# Mutating a nanobody against a bacterial phosphodiesterase

The target is glycerophosphodiester phosphodiesterase from *Cutibacterium avidum*.

Target sequence: HVVGVDGTGDGLDEVLDLLVPTTLGLNIELKNSVERYPSLIEAVARAIDTHHMADRIVISSFNHRCMAEVAERTHNRVERAILYADDIVDPWDYARHLDVQAVHPGAHLLADRDDVPTFHDAGLTVRTWTLDTPDHLRAARILDVDAVITNDPATAQRVLAED

Starting nanobody, numbered sequentially along the chain: QVQLQESGGGLVQAGGSLRLSCAASGNTSSIIAMGWYRQAPGKEREFVASISRGGNTNYADSVKGRFTISRDNAKNTVYLQMNSLKPEDTAVYYCAVAARSFRNPYGLVLYWGQGTQVTVSS

Co-folded model of the target and the binder:
């Protein structure tokens, strides 16, 4: 189970404090595709290390070029994912070239092709966004994605829970 | 857009077997994956199994090893072979189809069958 935060890193320590006593994971979206924030990756990596949360966190971004710096700053201890909404040719090869562990495609990309098995064969975790309604969440389960990025985590937990 | 016709439910003794079928018609080219959910009285619908267009299968832990999902692509039909049935498998079983929605270009749509009752007596 993964909750998400985004932005410039403000308030990250507070979120991590709330999550430490739970079993929840955290998706941190870096909002660094248009605005450049010097030291953002270093600050995020330091917060994760201070809270001992590396094994419960995925760092994601639409800025795919930053994945090498994320790996360096986190000492390769934190899962990395590429977010994307545009159609990428052979995205499993692209993700492997970037040495990321996960792909976060927009749901519309998964609706066009049956790519989830190919991602899994390449050893990639698939998380899709943004799905909020019960039937969209159930459709994602039929597609066998590994997680759903959602604005309504309570509904997702209820609908996707096993009995 | 996509219409689903289920069959094969019924009453069976514990330890027995049933085979469910679900035939899809209409805009079948939009179908990405097919599967089954089930609903026992007073509970939420529970995922049972799915199969992708390429034949990759996924099962809920509670049915793994006992149920087998398969599909006949020429007939756009999905099957659920249920072996070693237990009383806790008693539920209405719903065929579910994940498909591309052209009326919502960012959307998935989930189509449901009307459900077929499976009752496993002890």
């Amino acid at each position: 189970h993964v909750v998400g935060v985004d932005g410039t890193g403000d308030g990250l320590d507070e979120v991590l404090d709330l999550l430490v006593p739970t079993t929840l994971g955290l998706n941190i979206e870096l909002k660094n595709s248009v605005e450049r924030y010097p030291s953002l990756i270093e600050a995020v990596a330091r917060a994760i290390d201070t809270h001992h949360m590396a094994d419960r966190i995925v760092i994601s971004s639409f800025n795919h070029r930053c994945m090498a710096e994320v790996a360096e700053r986190t000492h390769n201890r934190v899962e990395r994912a590429i977010l994307y909404a545009d159609d990428i040719v052979d995205p499993w090869d692209y993700a492997r070239h970037l040495d990321v562990q996960a792909v976060h495609p927009g749901a519309h990309l998964l609706a066009d092709r049956d790519d989830v098995p190919t991602f899994h064969d390449a050893g990639l975790t698939v998380r899709t966004w943004t799905l909020d309604t019960p039937d969209h969440l159930r459709a994602a389960r039929i597609l066998d994605v590994d997680a759903v990025i959602t604005n309504d985590p309570a509904t997702a937990q209820r609908v996707l829970a096993e009995d | 857009q996509v219409q689903l016709q289920e069959s094969g439910g019924g009453l069976v003794q514990a330890g027995g077997s049933l085979r469910l079928s679900c035939a899809a018609s209409g805009n079948t080219s939009s179908i990405i994956a097919m599967g089954w959910y089930r609903q026992a009285p007073g509970k939420e619908r529970e995922f049972v199994a799915s199969i992708s267009r390429g034949g990759n299968t996924n099962y809920a832990d509670s049915v793994k090893g006992r149920f087998t999902i398969s599909r006949d692509n020429a007939k756009n039909t999905v099957y659920l072979q249920m072996n070693s049935l237990k009383p806790e498998d008693t539920a209405v079983y719903y065929c579910a189809v994940a498909a591309r929605s052209f009326r919502n270009p960012y959307g998935l749509v989930l189509y449901w069958g009307q459900g077929t009752q499976v009752t496993v007596s002890s």

All structures and outcomes here are computed predictions, untested by experiment.

## 1. Y106F and L110K

With Y106F and L110K in CDR3, does the binder become less sticky toward the target?

Result: Yes, it is predicted to be far less sticky than the starting design, our reference. Binder L110 originally rests against target D135, R138 and A139, while binder Y106 only grazes target A107 and H108. The candidate cannot be placed reliably. Lysine may be unwelcome beside the target's positive R138, but the mutations are not tested separately.

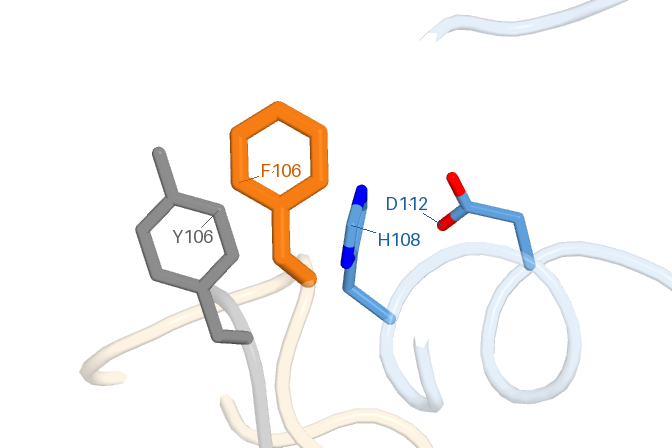
Y106F, overlaid on the reference pose near target H108 and D112, with the old side chain gray, the new one orange and target residues blue. Here and below, any dashes link polar atoms that lie close in one sampled model; some don't hold up in repeat predictions, and the text doesn't count them.

## 2. G35M and Y106H

Is it true that G35M in CDR1 and Y106H in CDR3 would leave binding unaffected?

Result: No, predicted binding drops steeply. Both original residues make only glancing contact, G35 with target I142 and Y106 with target A107 and H108. No dependable complex emerges. Methionine may need room that glycine does not, though histidine could also contribute.

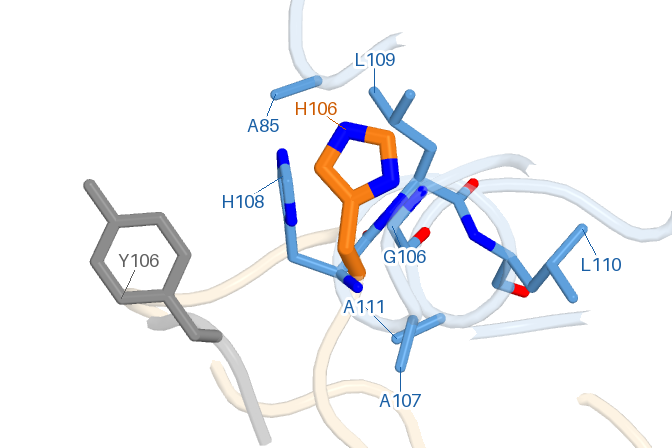
Y106H, overlaid on the reference pose near target A107, H108 and A111.

## 3. G54H and N58R

Would you keep or drop a candidate with G54H and N58R in CDR2?

Result: Drop it; predicted binding suffers badly. In the reference, the backbone of binder G54 hydrogen-bonds to target D114, and binder N58 bonds to target D144. Arginine beside aspartate sounds attractive, yet the candidate's placement is uncertain. Either larger residue might upset these close polar contacts.

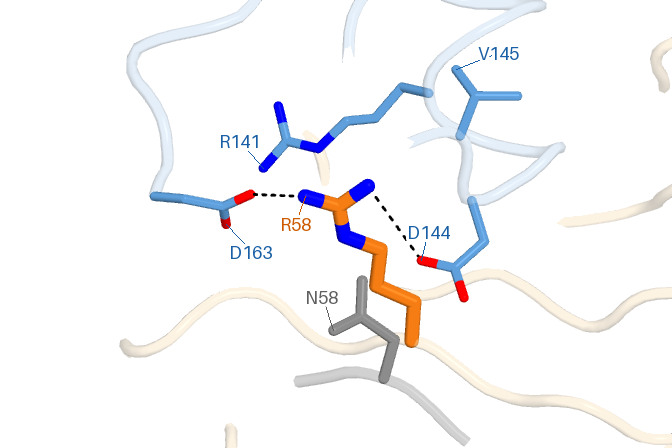
N58R with target R141, D144, V145 and D163.

## 4. S50M

Does S50M in CDR2 make the binder less sticky?

Result: Yes, much less sticky in the prediction. The binder's small S50 lies against target I142 and hydrogen-bonds to its backbone. Methionine removes the hydroxyl and adds bulk, either of which could explain why no convincing bound arrangement appears.

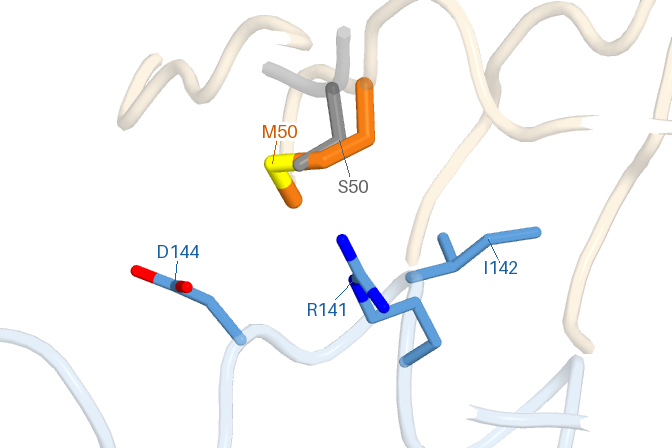
S50M with target R141, I142 and D144.

## 5. A99G

Is it true that A99G in CDR3 would leave binding unaffected?

Result: No, predicted binding rises, and this candidate becomes the reference. Binder A99 has no lasting target contact, and glycine merely brushes target A111.

Elsewhere, binder I32 gains contact with target D112 and R113, and binder R53 settles against target D114. Binder D61 also no longer sits near the like-charged target E162. Glycine's flexible backbone may let the nanobody seat itself better.

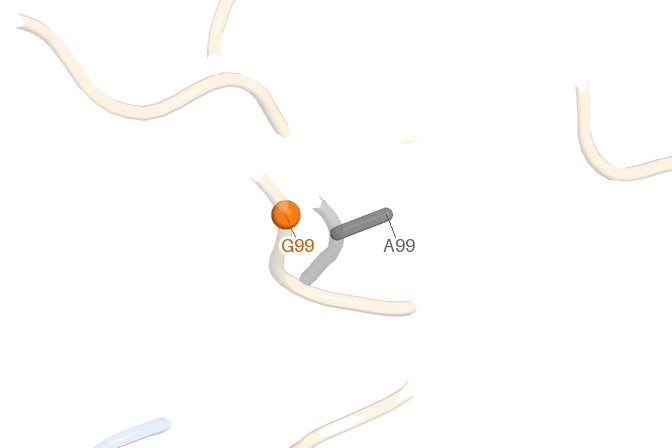
A99G, with no target residue close enough to be drawn.

## 6. L108G and V109Y

Would you keep or drop L108G with V109Y in CDR3?

Result: Drop the pair; modelled binding suffers greatly. Binder L108 nestles among target A107, A111, A139 and L143, and its backbone bonds to target H136. Glycine retains only a faint touch on that histidine.

Binder V109 just skims target A139, whereas tyrosine reaches target A107, H108, A111 and H136. Binder R100 gains a backbone hydrogen bond to target A111, while binder R53 loses its packing against target D114. The new contacts apparently cannot replace leucine's hydrophobic fit, although neither mutation is isolated.

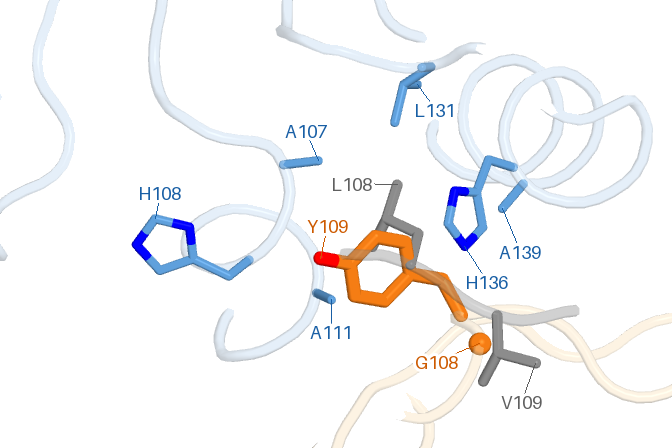
L108G and V109Y near target A107, A111, H136 and A139, with the old binder overlaid on the new pose.

## 7. G54S

With G54S in CDR2, does the binder become less sticky?

Result: No, it is predicted to be about equally sticky, and the reference stays. Serine preserves glycine's backbone hydrogen bond to target D114 and also bonds to it through the hydroxyl. That addition may only repay the cost of displacing water.

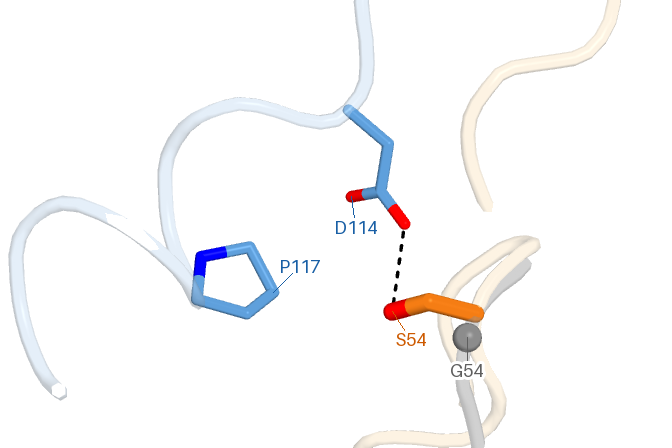
G54S with target D114 and P117.

## 8. G35Y

Is it true that G35Y in CDR1 would leave binding unaffected?

Result: No, predicted binding falls sharply. Glycine sits just within reach of target I142, and with tyrosine there is no trustworthy placement. Crowding is a plausible cause, and would also fit the earlier candidate containing G35M. A light contact need not mean there is space to fill.

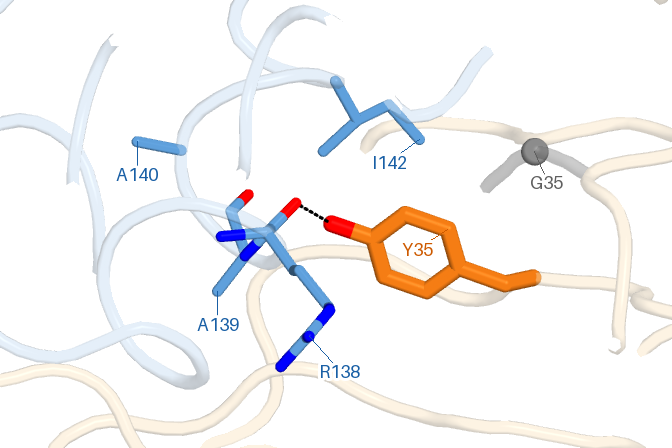
G35Y with target R138, A139, A140 and I142.

## 9. V109I

Would you keep or drop V109I in CDR3?

Result: Either way; predicted binding hardly shifts, so the reference retains valine. Both side chains only skim target A139. Slightly more hydrocarbon seems to offer little at so marginal a contact.

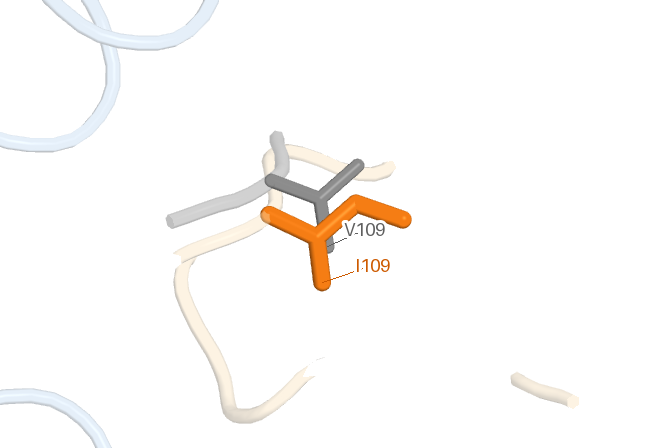
V109I, with no target residue near enough to appear.

## 10. A98P and L108P

Do A98P and L108P in CDR3 make the binder less sticky?

Result: Yes, it is expected to be far less sticky. Binder A98 fits against target A139, I142 and L143, while binder L108 covers an overlapping patch and bonds through its backbone to target H136. The candidate has no reliable docking position. Proline restricts the backbone and lacks an amide hydrogen, so either mutation could distort the loop.

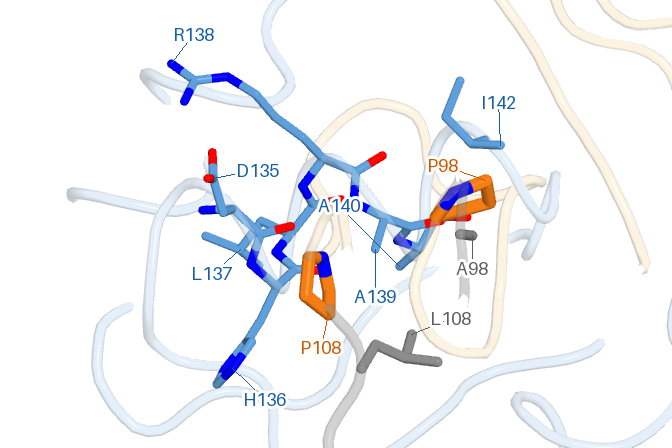
A98P and L108P, overlaid on the reference pose near target H136, A139 and I142.

## 11. L110Y

Is it true that L110Y in CDR3 would leave binding unaffected?

Result: No, computed binding drops a long way. Leucine lies against target R138 and A139, and the tyrosine candidate cannot be positioned with confidence. Together with the earlier pair containing L110K, this suggests a preference for a moderately sized, nonpolar side chain.

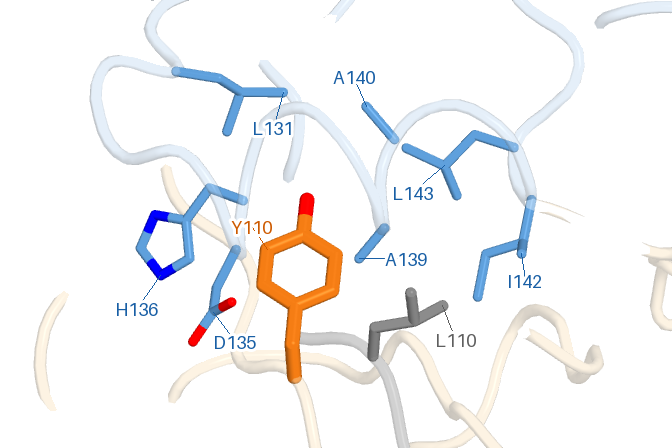
L110Y with target D135, H136, A139 and L143.

## 12. N58L

Would you keep or drop N58L in CDR2?

Result: Drop it; predicted binding suffers heavily. Leucine still touches target D144 but loses asparagine's hydrogen bond to it, and binder D61 again approaches the like-charged target E162. Since the two side chains are similar in size, covering a carboxylate without offering a polar partner is a likely cost.

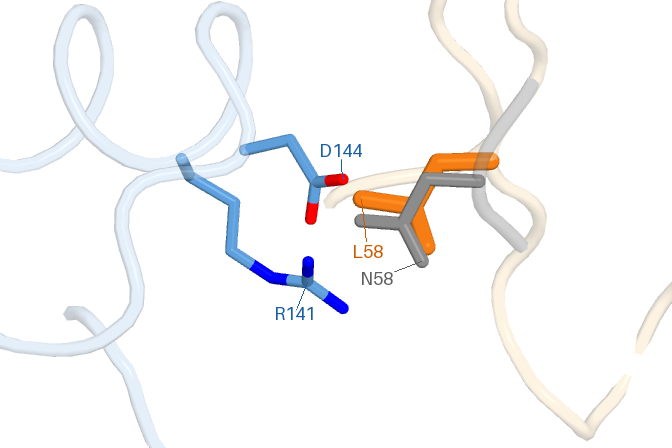
N58L with target R141 and D144.

## 13. I32L and G35Y

With I32L and G35Y in CDR1, does the binder become less sticky?

Result: Yes, far less sticky by prediction, with no credible bound arrangement. In the reference, binder I32 contacts target A111 through D114 and L143, while binder G35 grazes target I142. G35Y alone already brings a large predicted loss, so we learn little about I32L.

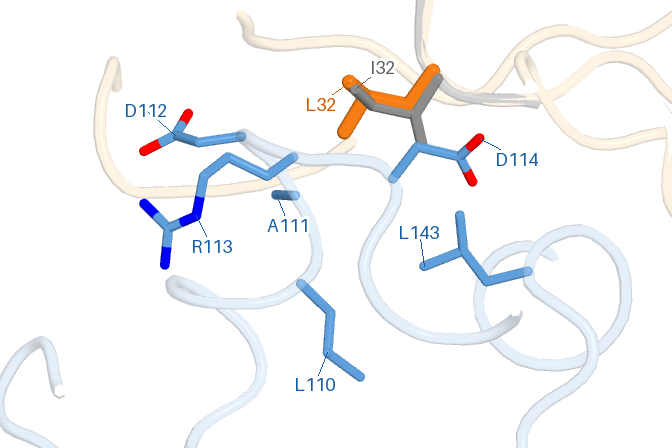
I32L, overlaid on the reference pose near target A111, D112, R113, D114 and L143.

## 14. N56S and P105R

Is it true that N56S in CDR2 and P105R in CDR3 would leave binding unaffected?

Result: No, predicted binding rises, and both mutations join A99G in the reference. Serine leans on target P117, as asparagine does. Binder P105 brushes target H108, whereas arginine finds no consistent partner, and binder I32 loses contact with target D112. These contacts do not explain the gain, and neither mutation can take sole credit.

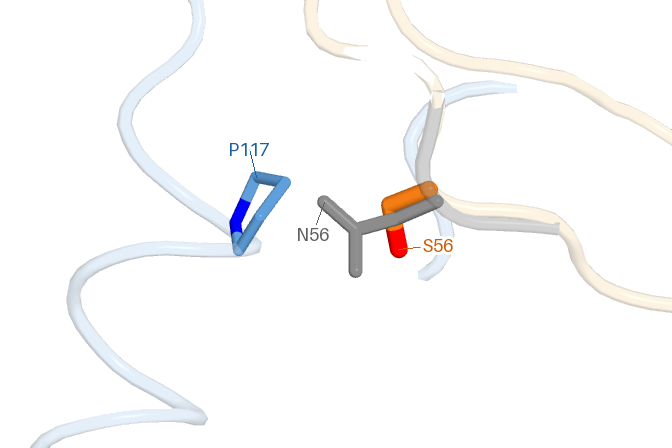
N56S with target P117.

## 15. R100S and S101G

Would you keep or drop R100S with S101G in CDR3?

Result: Either way; modelled binding stays about level, and the reference is unchanged. Binder position 100 loses its salt bridge to target D112 but still meets target A111. Binder position 101 has no stable contact before or after, and binder L108 gains contact with target A107. The salt bridge may be worth little, or its loss may be offset.

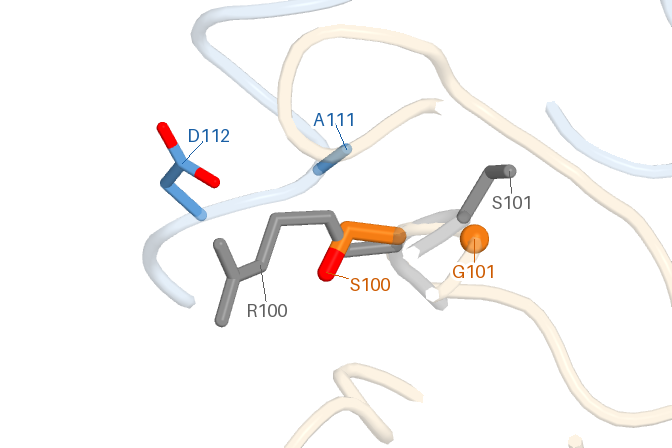
R100S and S101G with target A111 and D112.

## 16. Y106Q

Does Y106Q in CDR3 make the binder less sticky?

Result: No, it is predicted to be about as sticky, and the mutation is not carried forward. Tyrosine only grazes target H108. Glutamine bonds to that residue backbone to backbone, hydrogen-bonds to the backbone of target T130, and lies against target L131 and H136. The contacts alone do not explain why this brings no benefit.

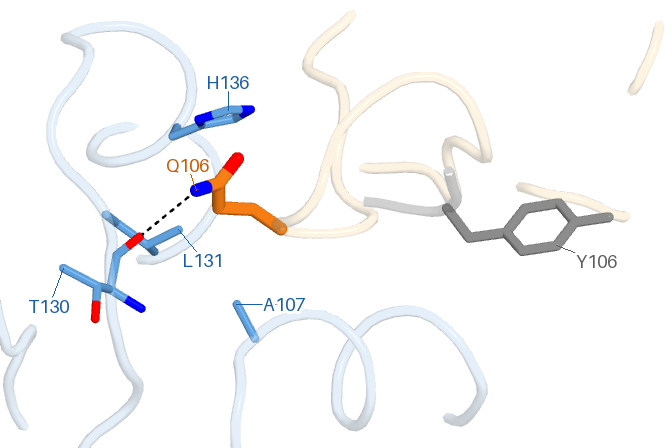
Y106Q near target A107, T130, L131 and H136, with the old binder overlaid on the new pose.

## What does this target want from a binder?

The best design carries N56S, A99G and P105R. It is predicted to bind far better than the start, with a confidently modelled interface.

Final sequence: QVQLQESGGGLVQAGGSLRLSCAASGNTSSIIAMGWYRQAPGKEREFVASISRGGSTNYADSVKGRFTISRDNAKNTVYLQMNSLKPEDTAVYYCAVAGRSFRNRYGLVLYWGQGTQVTVSS

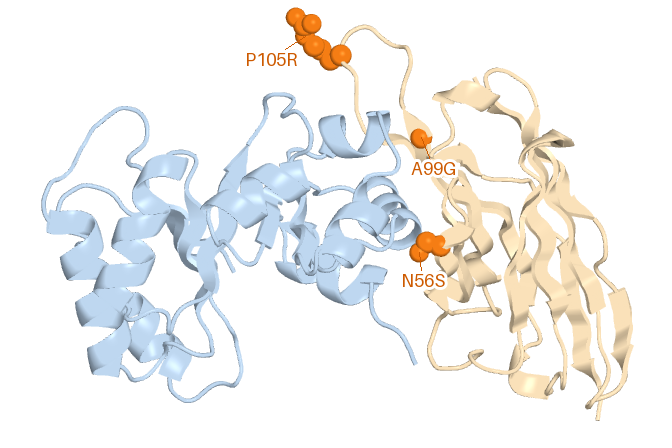
The final complex, with the target pale blue, the binder pale orange and the side chains that differ from the start as orange spheres.

The predictions favor nonpolar cover for target A111, A139, I142 and L143, supplied by binder I32, A33, A98, L108 and L110. The binder's framework adds the aromatic Y37, F47 and W112 along the target helix spanning D135 to I142, and binder E44 forms salt bridges with target R138 and R158. These framework roles rest on modelled contacts alone.

In the binder's CDR2, the predictions favor compact hydrogen-bonding residues: S50 for the backbone of target I142, N58 for target D144, and S52 with the backbone of positions 53 and 54 for target D114. Glycine is preferred at binder position 99, and S56 with R105 is favored as a pair.

On the binder, the predictions argue against bulk at 35 or 50, leucine at 58 and tyrosine at 110. Less directly, paired mutations warn against lysine at 110, proline at 98 or 108, and giving up the hydrophobic side chain of L108.